# Mutating an antibody Fv against sirohydrochlorin cobaltochelatase

Target, bacterial sirohydrochlorin cobaltochelatase (possibly one domain of it): MKAVILLGHGSRVPGAGKDMGNVAQILKEKYTLDMVKTCHMSRLGPHFPETLAACVSEGANEVIVIPYFLNMGLHIRLDIPEMMQAEAEKYPDIKIIYGKHLGYDDSFADIIKKELTNLLN

Starting Fv, heavy (HC) and light (LC) variable domains: VH: EVQLVQSGAEVKKPGSSVKVSCKASGGDFLQHAISWVRQAPGQGLEWMGGIYPILEVANYAQKFQGRVTITADESTSTAYMELSSLRSEDTAVYYCARSTLFPTNLDSWGQGTLVTVSS VL: NFMLTQPHSVSESPGKTVTISCTRSSGSITDNYVYWYQQRPGSAPTTVIYRNDKRPSGVPDRFSGSIDSSSNSASLTISGLKTEDEADYYCQSYDRSHRSIVFGGGTKLTVL

Co-folded model of the target and the binder:
Amino acid sequence: MKAVILLGHGSRVPGAGKDMGNVAQILKEKYTLDMVKTCHMSRLGPHFPETLAACVSEGANEVIVIPYFLNMGLHIRLDIPEMMQAEAEKYPDIKIIYGKHLGYDDSFADIIKKELTNLLN
Amino acid sequence: EVQLVQSGAEVKKPGSSVKVSCKASGGDFLQHAISWVRQAPGQGLEWMGGIYPILEVANYAQKFQGRVTITADESTSTAYMELSSLRSEDTAVYYCARSTLFPTNLDSWGQGTLVTVSS
Amino acid sequence: NFMLTQPHSVSESPGKTVTISCTRSSGSITDNYVYWYQQRPGSAPTTVIYRNDKRPSGVPDRFSGSIDSSSNSASLTISGLKTEDEADYYCQSYDRSHRSIVFGGGTKLTVL
């Protein structure tokens, strides 16, 4: 079974992760994915250790981790390999694949255009 | 099966720089880290630093901070190590080596590049 | 960074057993996996033990790895020594606090 984990930065604001959660739900439904979970690097949970453990306990043998970041500062870039390595060593039989963070995509201009259109009317 | 092929031997003068390339083939370049390890004649292995190409971030051993720059080019699956302000004690064989992001085993090594620094 | 200390050289006769130690100077040897590499003259290193005690495909079962928490050390054991085992051997671990790879100083194995 394959699992997808969307990995966000995190926030002290309760409920701040709901947008990522909405994306995860759509990914699961629209693309018929077995398992899509969300977690955060810091602040309010869930965090990567317990989210990976949940994926494994629910039968995942392959986990795809996608950083849910538009921009990644230096500290986050250095922290991600350490965090993932520490947890991957607990589950040596689980294949973990790391995806590129969101970064640049023409579709982000389309998303901004929707908001711009609303404001210009 | 992964292969790491390095650029050829170089002879350099003190104070100059050297840039060694490491082309990876037969694997997923973005799912790995590339380390640079050197070995002076008759000496042991010394880690210089490494890069995570997918994260576009490099990390360096304290000893080499400020003198070494490690980069990667995803489009050519090639990592580079540049060492500046060369001295005679920088004469060594320079290896690139691959690890998975998880776990960190150096599971493939390039053939090595001899860099000789002499006046 | 912590240091990994190995004996400079060891020697033993064909058919005998040798153990090469790798002692960690600070922190615990169990904090990160230990890897062992064999290097013959003029060649790049190759892995003989990964993740403390596992052998890659193609490595003879006379090579084994172990961890001893009480002495804060790892060991590479080669039984049934053959002349082809004559090489340099390096242990390696990871230093999380400095985000760096640490090699032992290396051990020259001579098979007499």

The modelled site was a largely helical stretch of the target from Arg77 to Glu89, together with a neighbouring strand and loop carrying Tyr98, Gly99 and Lys100. Target Leu78, Pro81, Met84, Ala88 and Tyr98 offered nonpolar surface to the HC loops, while the acidic Asp79, Glu82 and Glu89 faced the LC.

Binder residues always carry an HC or LC prefix below, and residues without one belong to the target. Numbering is sequential along each chain and follows no antibody scheme. All structures and effects on binding came from computation, and none was measured. Each trial was built on and compared with the best design so far, called the reference.

## Trial 1: HC N59Q, LC Y94F and LC R96K

Three conservative mutations were made together. In CDR-L3, LC Tyr94 lay against target Glu82 and hydrogen-bonded to it, and LC Arg96 formed a salt bridge with the same residue. HC Asn59 in CDR-H2 only grazed Leu78.

The variant was predicted to bind far more weakly and was dropped. It could not be placed reliably on the target. Phenylalanine lacks the hydroxyl that bonded to Glu82, and lysine engages a carboxylate differently from arginine, so a poorer hold on Glu82 was plausible, though no mutation was isolated.

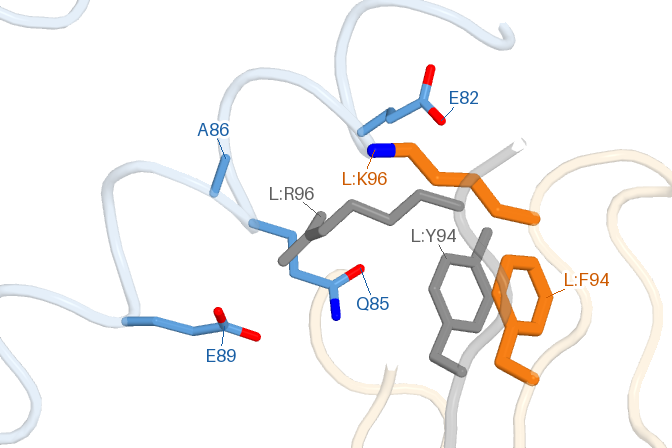
LC R96K and LC Y94F near target Glu82, Gln85, Ala86 and Glu89, with old side chains in gray, new ones in orange and target residues in blue. In every panel, a dashed line is a polar contact in that particular model; a bond that most other predictions lack is treated as absent in the text.

## Trial 2: HC F102N, LC R51G and LC Y94P

HC Phe102 in CDR-H3 rested on target Pro81, Met84, Gln85 and Ala88. LC Arg51 in CDR-L2 brushed Pro92, and LC Tyr94 supplied its hydrogen bond to Glu82.

Predicted binding was much weaker, so the reference stood. No dependable pose emerged. A small polar asparagine would cover the helix poorly, proline would remove the hydrogen bond and constrain CDR-L3, and glycine might loosen CDR-L2. Any of these could have contributed.

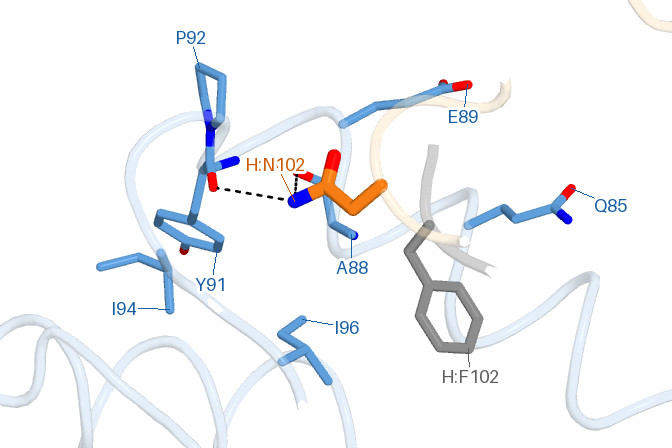
HC F102N, shown with target residues including Gln85, Ala88, Glu89 and Pro92.

## Trial 3: HC I54L and LC R96S

HC Ile54 in CDR-H2 lay along target Tyr98, Gly99 and Lys100, while LC Arg96 paired with Glu82 across the site.

The double mutant was predicted to bind far more weakly and was set aside. Its placement was too uncertain to read contacts from. Serine cannot form a salt bridge, and leucine branches at a different carbon from isoleucine, which may have spoiled the fit along the strand. The two effects could not be separated.

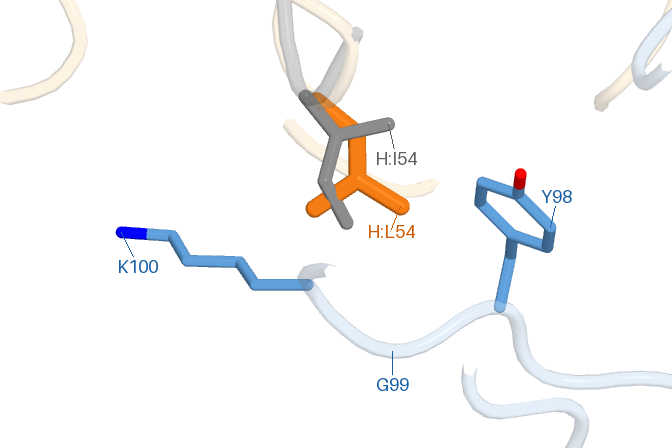
HC I54L beside target Tyr98, Gly99 and Lys100.

## Trial 4: LC P56A

LC Pro56 in CDR-L2 had no consistent contact with the target.

With alanine there, the Fv was predicted to bind about as tightly as before, and the reference was retained. LC Ala56 was likewise out of contact, although HC Asn59 now settled against Leu78. The position probably lay too far from the target for its side chain to matter much.

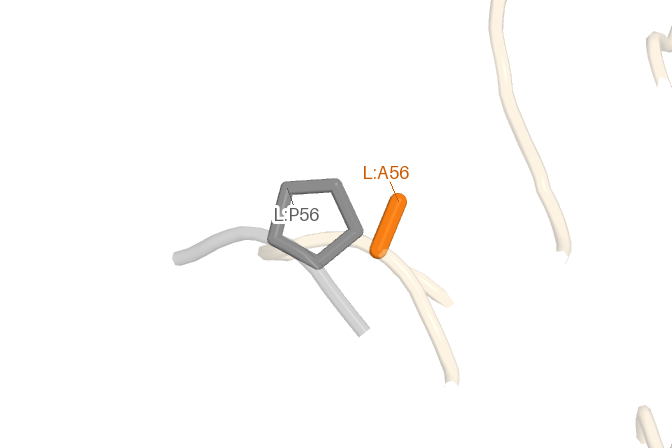
LC P56A, with no target residue near enough to be drawn.

## Trial 5: HC F102W

This mutation enlarged the aromatic ring of HC Phe102, which sat against target Pro81, Met84, Gln85 and Ala88.

The tryptophan variant was predicted to bind far more weakly and was discarded. It gave no trustworthy pose, but as a single mutation it showed that aromatic character was not sufficient here. The larger indole probably did not fit the space against the helix.

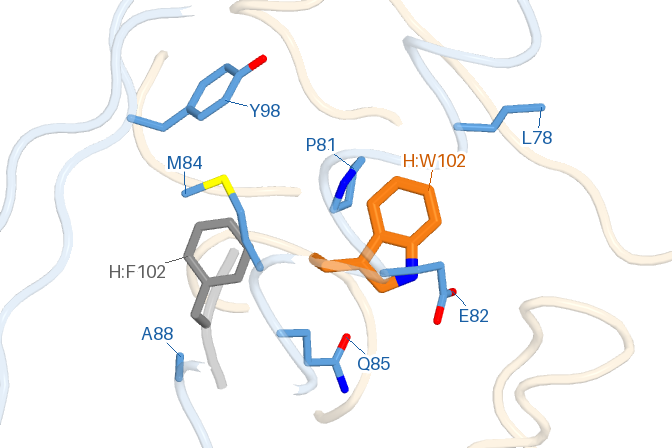
HC F102W laid onto the earlier design's pose, among target residues including Pro81, Met84, Gln85, Ala88 and Tyr98.

## Trial 6: HC Q31V and HC Y52V

HC Gln31 in CDR-H1 hydrogen-bonded to the backbone of target Tyr98, and HC Tyr52 in CDR-H2 leaned on Pro81.

Together the valines were predicted to make the Fv bind more weakly, and neither was kept. The bound arrangement was unresolved. A valine side chain cannot form the hydrogen bond and reaches less far than tyrosine, but which change mattered remained open.

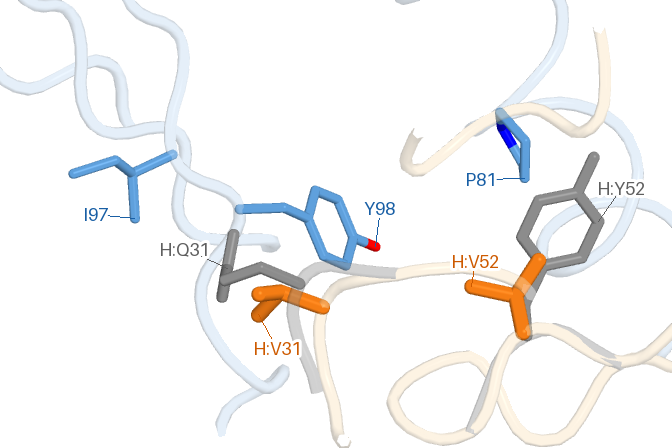
HC Q31V and HC Y52V laid onto the earlier design's pose, with target Pro81, Ile97 and Tyr98.

## Trial 7: LC N32T and LC P56A

LC P56A returned alongside a mutation in CDR-L1. Neither LC Asn32 nor LC Pro56 touched the target consistently.

This pair was predicted to bind more tightly and became the reference. LC Thr32 just reached Glu89, and LC Ala56 stayed out of contact. Elsewhere, HC Leu55 gained packing against Ile80, HC Phe102 against Tyr98 and LC Arg51 against Pro92. HC Leu101 lost its contact with Tyr98, and LC Arg96 lost its salt bridge to Glu82.

Since LC P56A alone had made little difference, LC N32T was the likelier cause, by itself or in combination. It may have acted by subtly adjusting how the loops met the target.

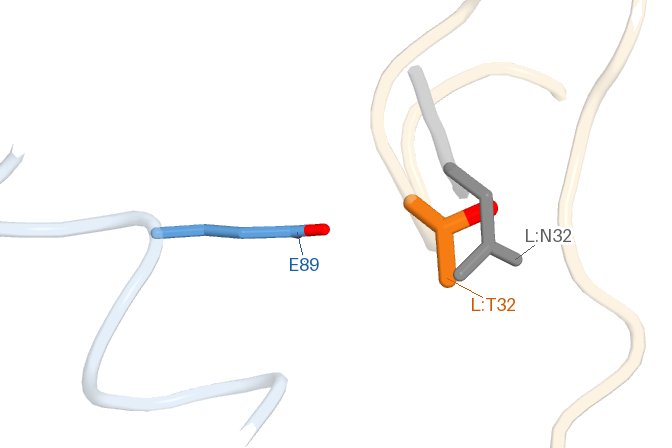
LC N32T next to target Glu89.

## Trial 8: HC L30F and HC F102Y

HC Leu30 in CDR-H1 made only glancing contact with target Lys100. In the new reference, HC Phe102 nestled among Pro81, Met84, Gln85 and Tyr98.

Binding was predicted to be far weaker, and both mutations were dropped. No reliable complex was obtained. A tyrosine hydroxyl could be costly to bury in a mostly nonpolar patch, but the added bulk in CDR-H1 was also a candidate.

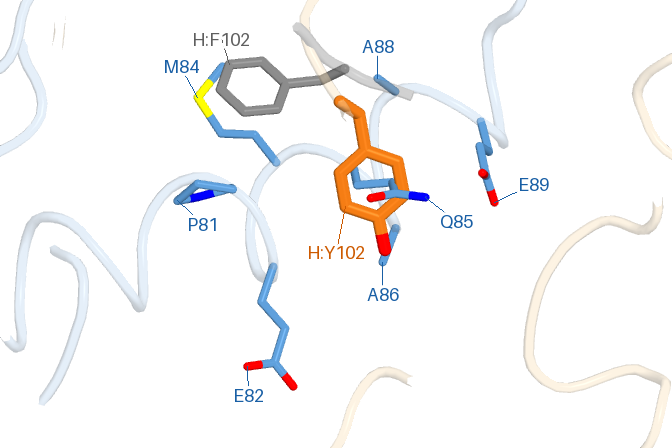
HC F102Y laid onto the earlier design's pose, near target residues including Pro81, Met84, Gln85 and Ala88.

## Trial 9: HC L30F

HC Leu30, at the fringe of the interface by target Lys100, was now mutated alone.

This variant was also predicted to bind far more weakly and was rejected, again without a credible pose. The slight original contact did not explain so large an effect, though the ring may have disturbed the packing of CDR-H1. Because this mutation was damaging by itself, the result of trial 8 could not be assigned to HC F102Y.

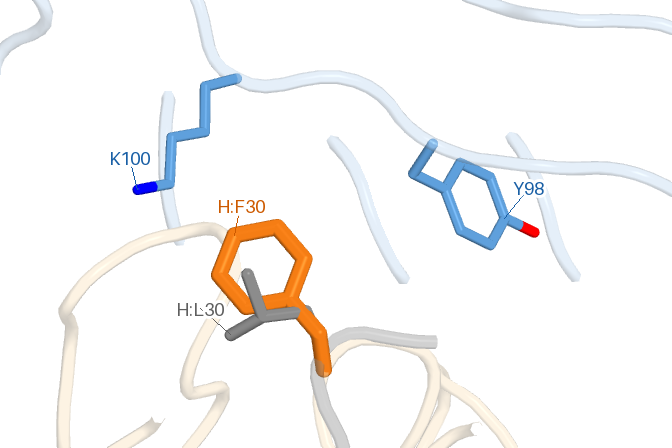
HC L30F beside target Tyr98 and Lys100.

## Trial 10: HC F102V and LC R96H

HC Phe102 spanned target Pro81, Met84, Gln85 and Tyr98, while LC Arg96 lay against Ala86 in this reference.

The prediction was for much weaker binding, leaving the reference unchanged. New contacts could not be assigned with confidence. Valine was probably too short to fill the space left by the ring, although the histidine may have shared responsibility.

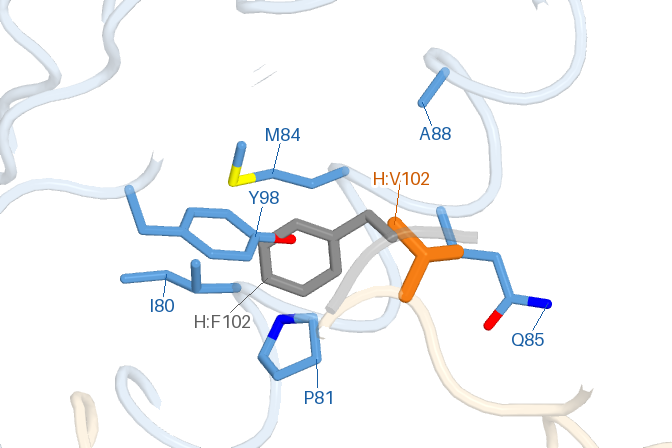
HC F102V with target Ile80, Pro81, Met84, Gln85, Ala88 and Tyr98.

## Trial 11: HC L55R

HC Leu55 in CDR-H2 tucked against target Ile80, Pro81 and Tyr98, and its backbone hydrogen-bonded to Arg77.

With arginine there, the Fv was predicted to bind more weakly, so leucine stayed. HC Arg55 kept the backbone bond, lay against Met72, Arg77, Tyr98 and Lys100, and hydrogen-bonded to Tyr98, His101 and the backbone of Gly99. However, it left Ile80 and Pro81. HC Leu101 regained Tyr98 as HC Phe102 lost it, HC Thr104 lost a hydrogen bond to Gln85, and LC Arg96 parted from Ala86.

The added polar contacts apparently did not repay the lost nonpolar packing and the cost of stripping water from a charged group.

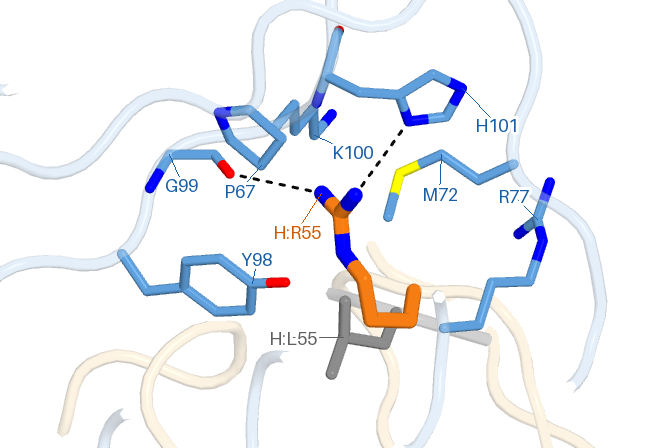
HC L55R among target residues including Met72, Arg77, Tyr98, Gly99, Lys100 and His101.

## Trial 12: HC Y52A and LC Y33F

HC Tyr52 rested on target Pro81. LC Tyr33 in CDR-L1 lay against Glu89 and hydrogen-bonded to its backbone.

Predicted binding was essentially unchanged, and the mutations were not carried forward. HC Ala52 had no lasting contact, while LC Phe33 stayed against Glu89 without the hydrogen bond. The pose shifted: HC Glu56 formed a salt bridge with Arg77, HC Gln31 packed against Tyr98, and HC Val57 reached Leu74. Contacts of HC Ile54 with Gly99, HC Leu55 with Ile80 and HC Phe102 with Met84 disappeared. Gains and losses may have balanced, suggesting that neither tyrosine was indispensable.

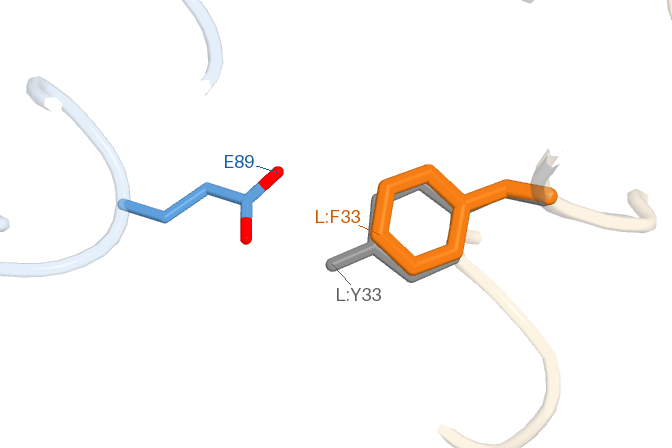
LC Y33F by target Glu89, with the old binder laid onto the new pose.

## Trial 13: HC A33S, HC T100E and LC S100A

These mutations fell in CDR-H1, CDR-H3 and CDR-L3. None of HC Ala33, HC Thr100 and LC Ser100 had a persistent partner on the target.

The triple mutant was predicted to bind more tightly and took over as the reference. The new residues also stayed out of steady contact, and LC Arg99 lost a hydrogen bond to the backbone of Leu78. The contacts did not explain the gain. An effect on loop shape was possible, but no single mutation could be credited.

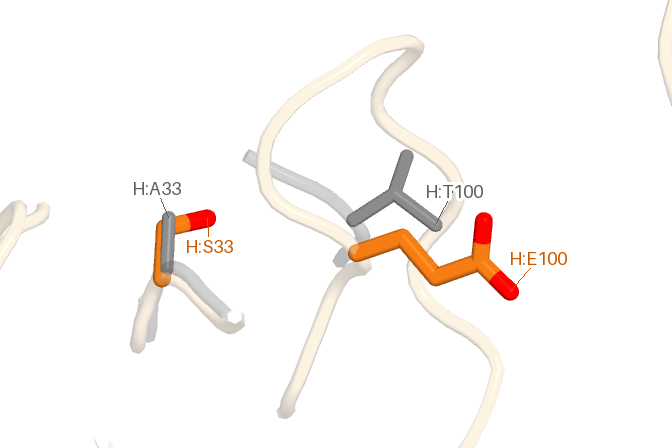
HC A33S and HC T100E, with no target residue close enough to appear.

## Trial 14: HC F102I

A branched aliphatic side chain replaced the ring of HC Phe102, which still touched target Pro81, Met84, Gln85 and Tyr98.

The result was predicted to bind far more weakly, and phenylalanine was retained. HC Ile102 reached Pro81 and Gln85 but not Met84 or Tyr98, and HC Leu55 lost Ile80. Taken with the tryptophan result, this suggested that the patch needed the size and flat shape of a phenyl ring as well as its hydrophobicity.

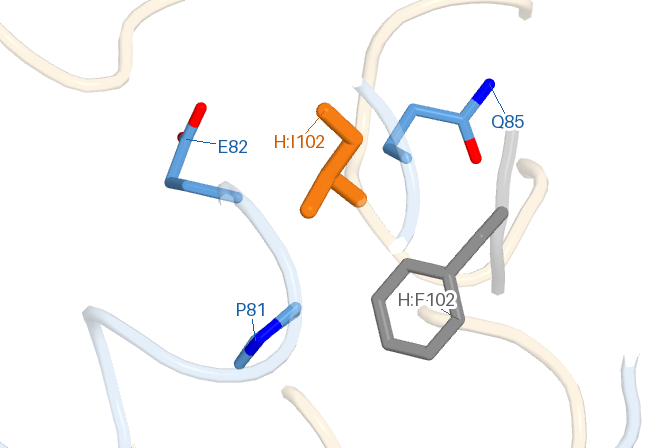
HC F102I near target Pro81, Glu82 and Gln85, with the old binder laid onto the new pose.

## Trial 15: HC Y52N and HC E56D

Both mutations lay in CDR-H2, where HC Tyr52 covered target Pro81 and HC Glu56 lightly touched Arg77.

Much weaker binding was predicted, and the pair was dropped. HC Asn52 only skimmed Pro81, HC Asp56 remained marginally in touch with Arg77, and LC Arg99 recovered its bond to the Leu78 backbone. Alanine had been tolerated at HC position 52 in trial 12, so loss of the ring seemed an incomplete explanation. A polar amide beside Pro81, or a shorter acid near Arg77, may have been unfavourable.

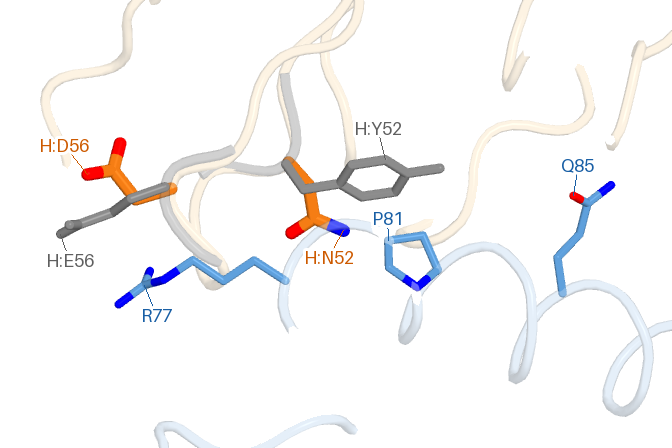
HC Y52N and HC E56D with target Arg77, Pro81 and Gln85.

## Trial 16: HC P103S

HC Pro103 followed HC Phe102 in CDR-H3 and made faint contact with target Ala88 and Glu89.

The serine variant was predicted to bind more tightly and became the reference. HC Ser103 had no stable contact with the target, so direct interactions did not account for the gain. Releasing the backbone constraint of proline may have helped the neighbouring ring to seat.

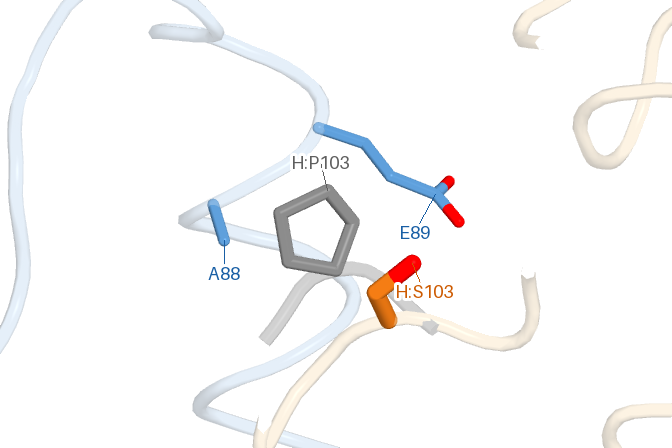
HC P103S beside target Ala88 and Glu89.

## The final design

The best design overall came from trial 16: VH: EVQLVQSGAEVKKPGSSVKVSCKASGGDFLQHSISWVRQAPGQGLEWMGGIYPILEVANYAQKFQGRVTITADESTSTAYMELSSLRSEDTAVYYCARSELFSTNLDSWGQGTLVTVSS VL: NFMLTQPHSVSESPGKTVTISCTRSSGSITDTYVYWYQQRPGSAPTTVIYRNDKRASGVPDRFSGSIDSSSNSASLTISGLKTEDEADYYCQSYDRSHRAIVFGGGTKLTVL

It carried HC A33S, HC T100E, HC P103S, LC N32T, LC P56A and LC S100A. It was predicted to bind far more tightly than the starting Fv, with moderate confidence in the modelled interface.

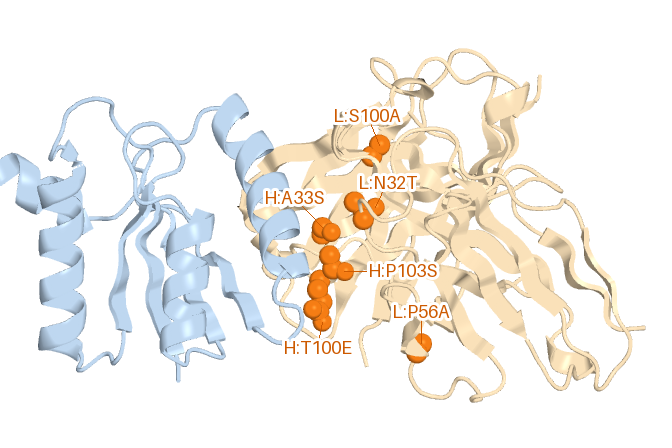
The whole final complex, with the target in pale blue, the binder in pale orange and side chains that differ from the start as orange spheres.

## What this target wants from a binder

The predictions favoured a closely fitted nonpolar centre. Phenylalanine at HC position 102 covered target Pro81, Met84, Gln85 and Tyr98, and leucine at HC position 55 covered Ile80, Pro81 and Tyr98. Single mutations supported both choices. Around them, HC Ile54 followed the strand, HC Val57 met Arg77 and Leu78, HC Leu101 touched Tyr98, and HC Tyr52 rested on Pro81.

The favoured rim was polar and complementary in charge. HC Gln31 bonded to the Tyr98 backbone, and framework HC Glu74 paired with Lys100. Along the acidic helix, LC Tyr94 bonded to Glu82 and LC Tyr33 to the Glu89 backbone, while LC Arg99 and LC Arg96 formed salt bridges with Asp79 and Glu89, respectively. None of these was mutated alone, so their individual importance was less certain.

The predictions argued against larger or aliphatic replacements for HC Phe102, arginine at HC position 55 and phenylalanine at HC position 30. Every combination that altered LC Tyr94 or LC Arg96 also fared much worse. They favoured keeping the main contact residues and varying loop positions that scarcely touched the target, although HC L30F showed that even those could be sensitive to added bulk.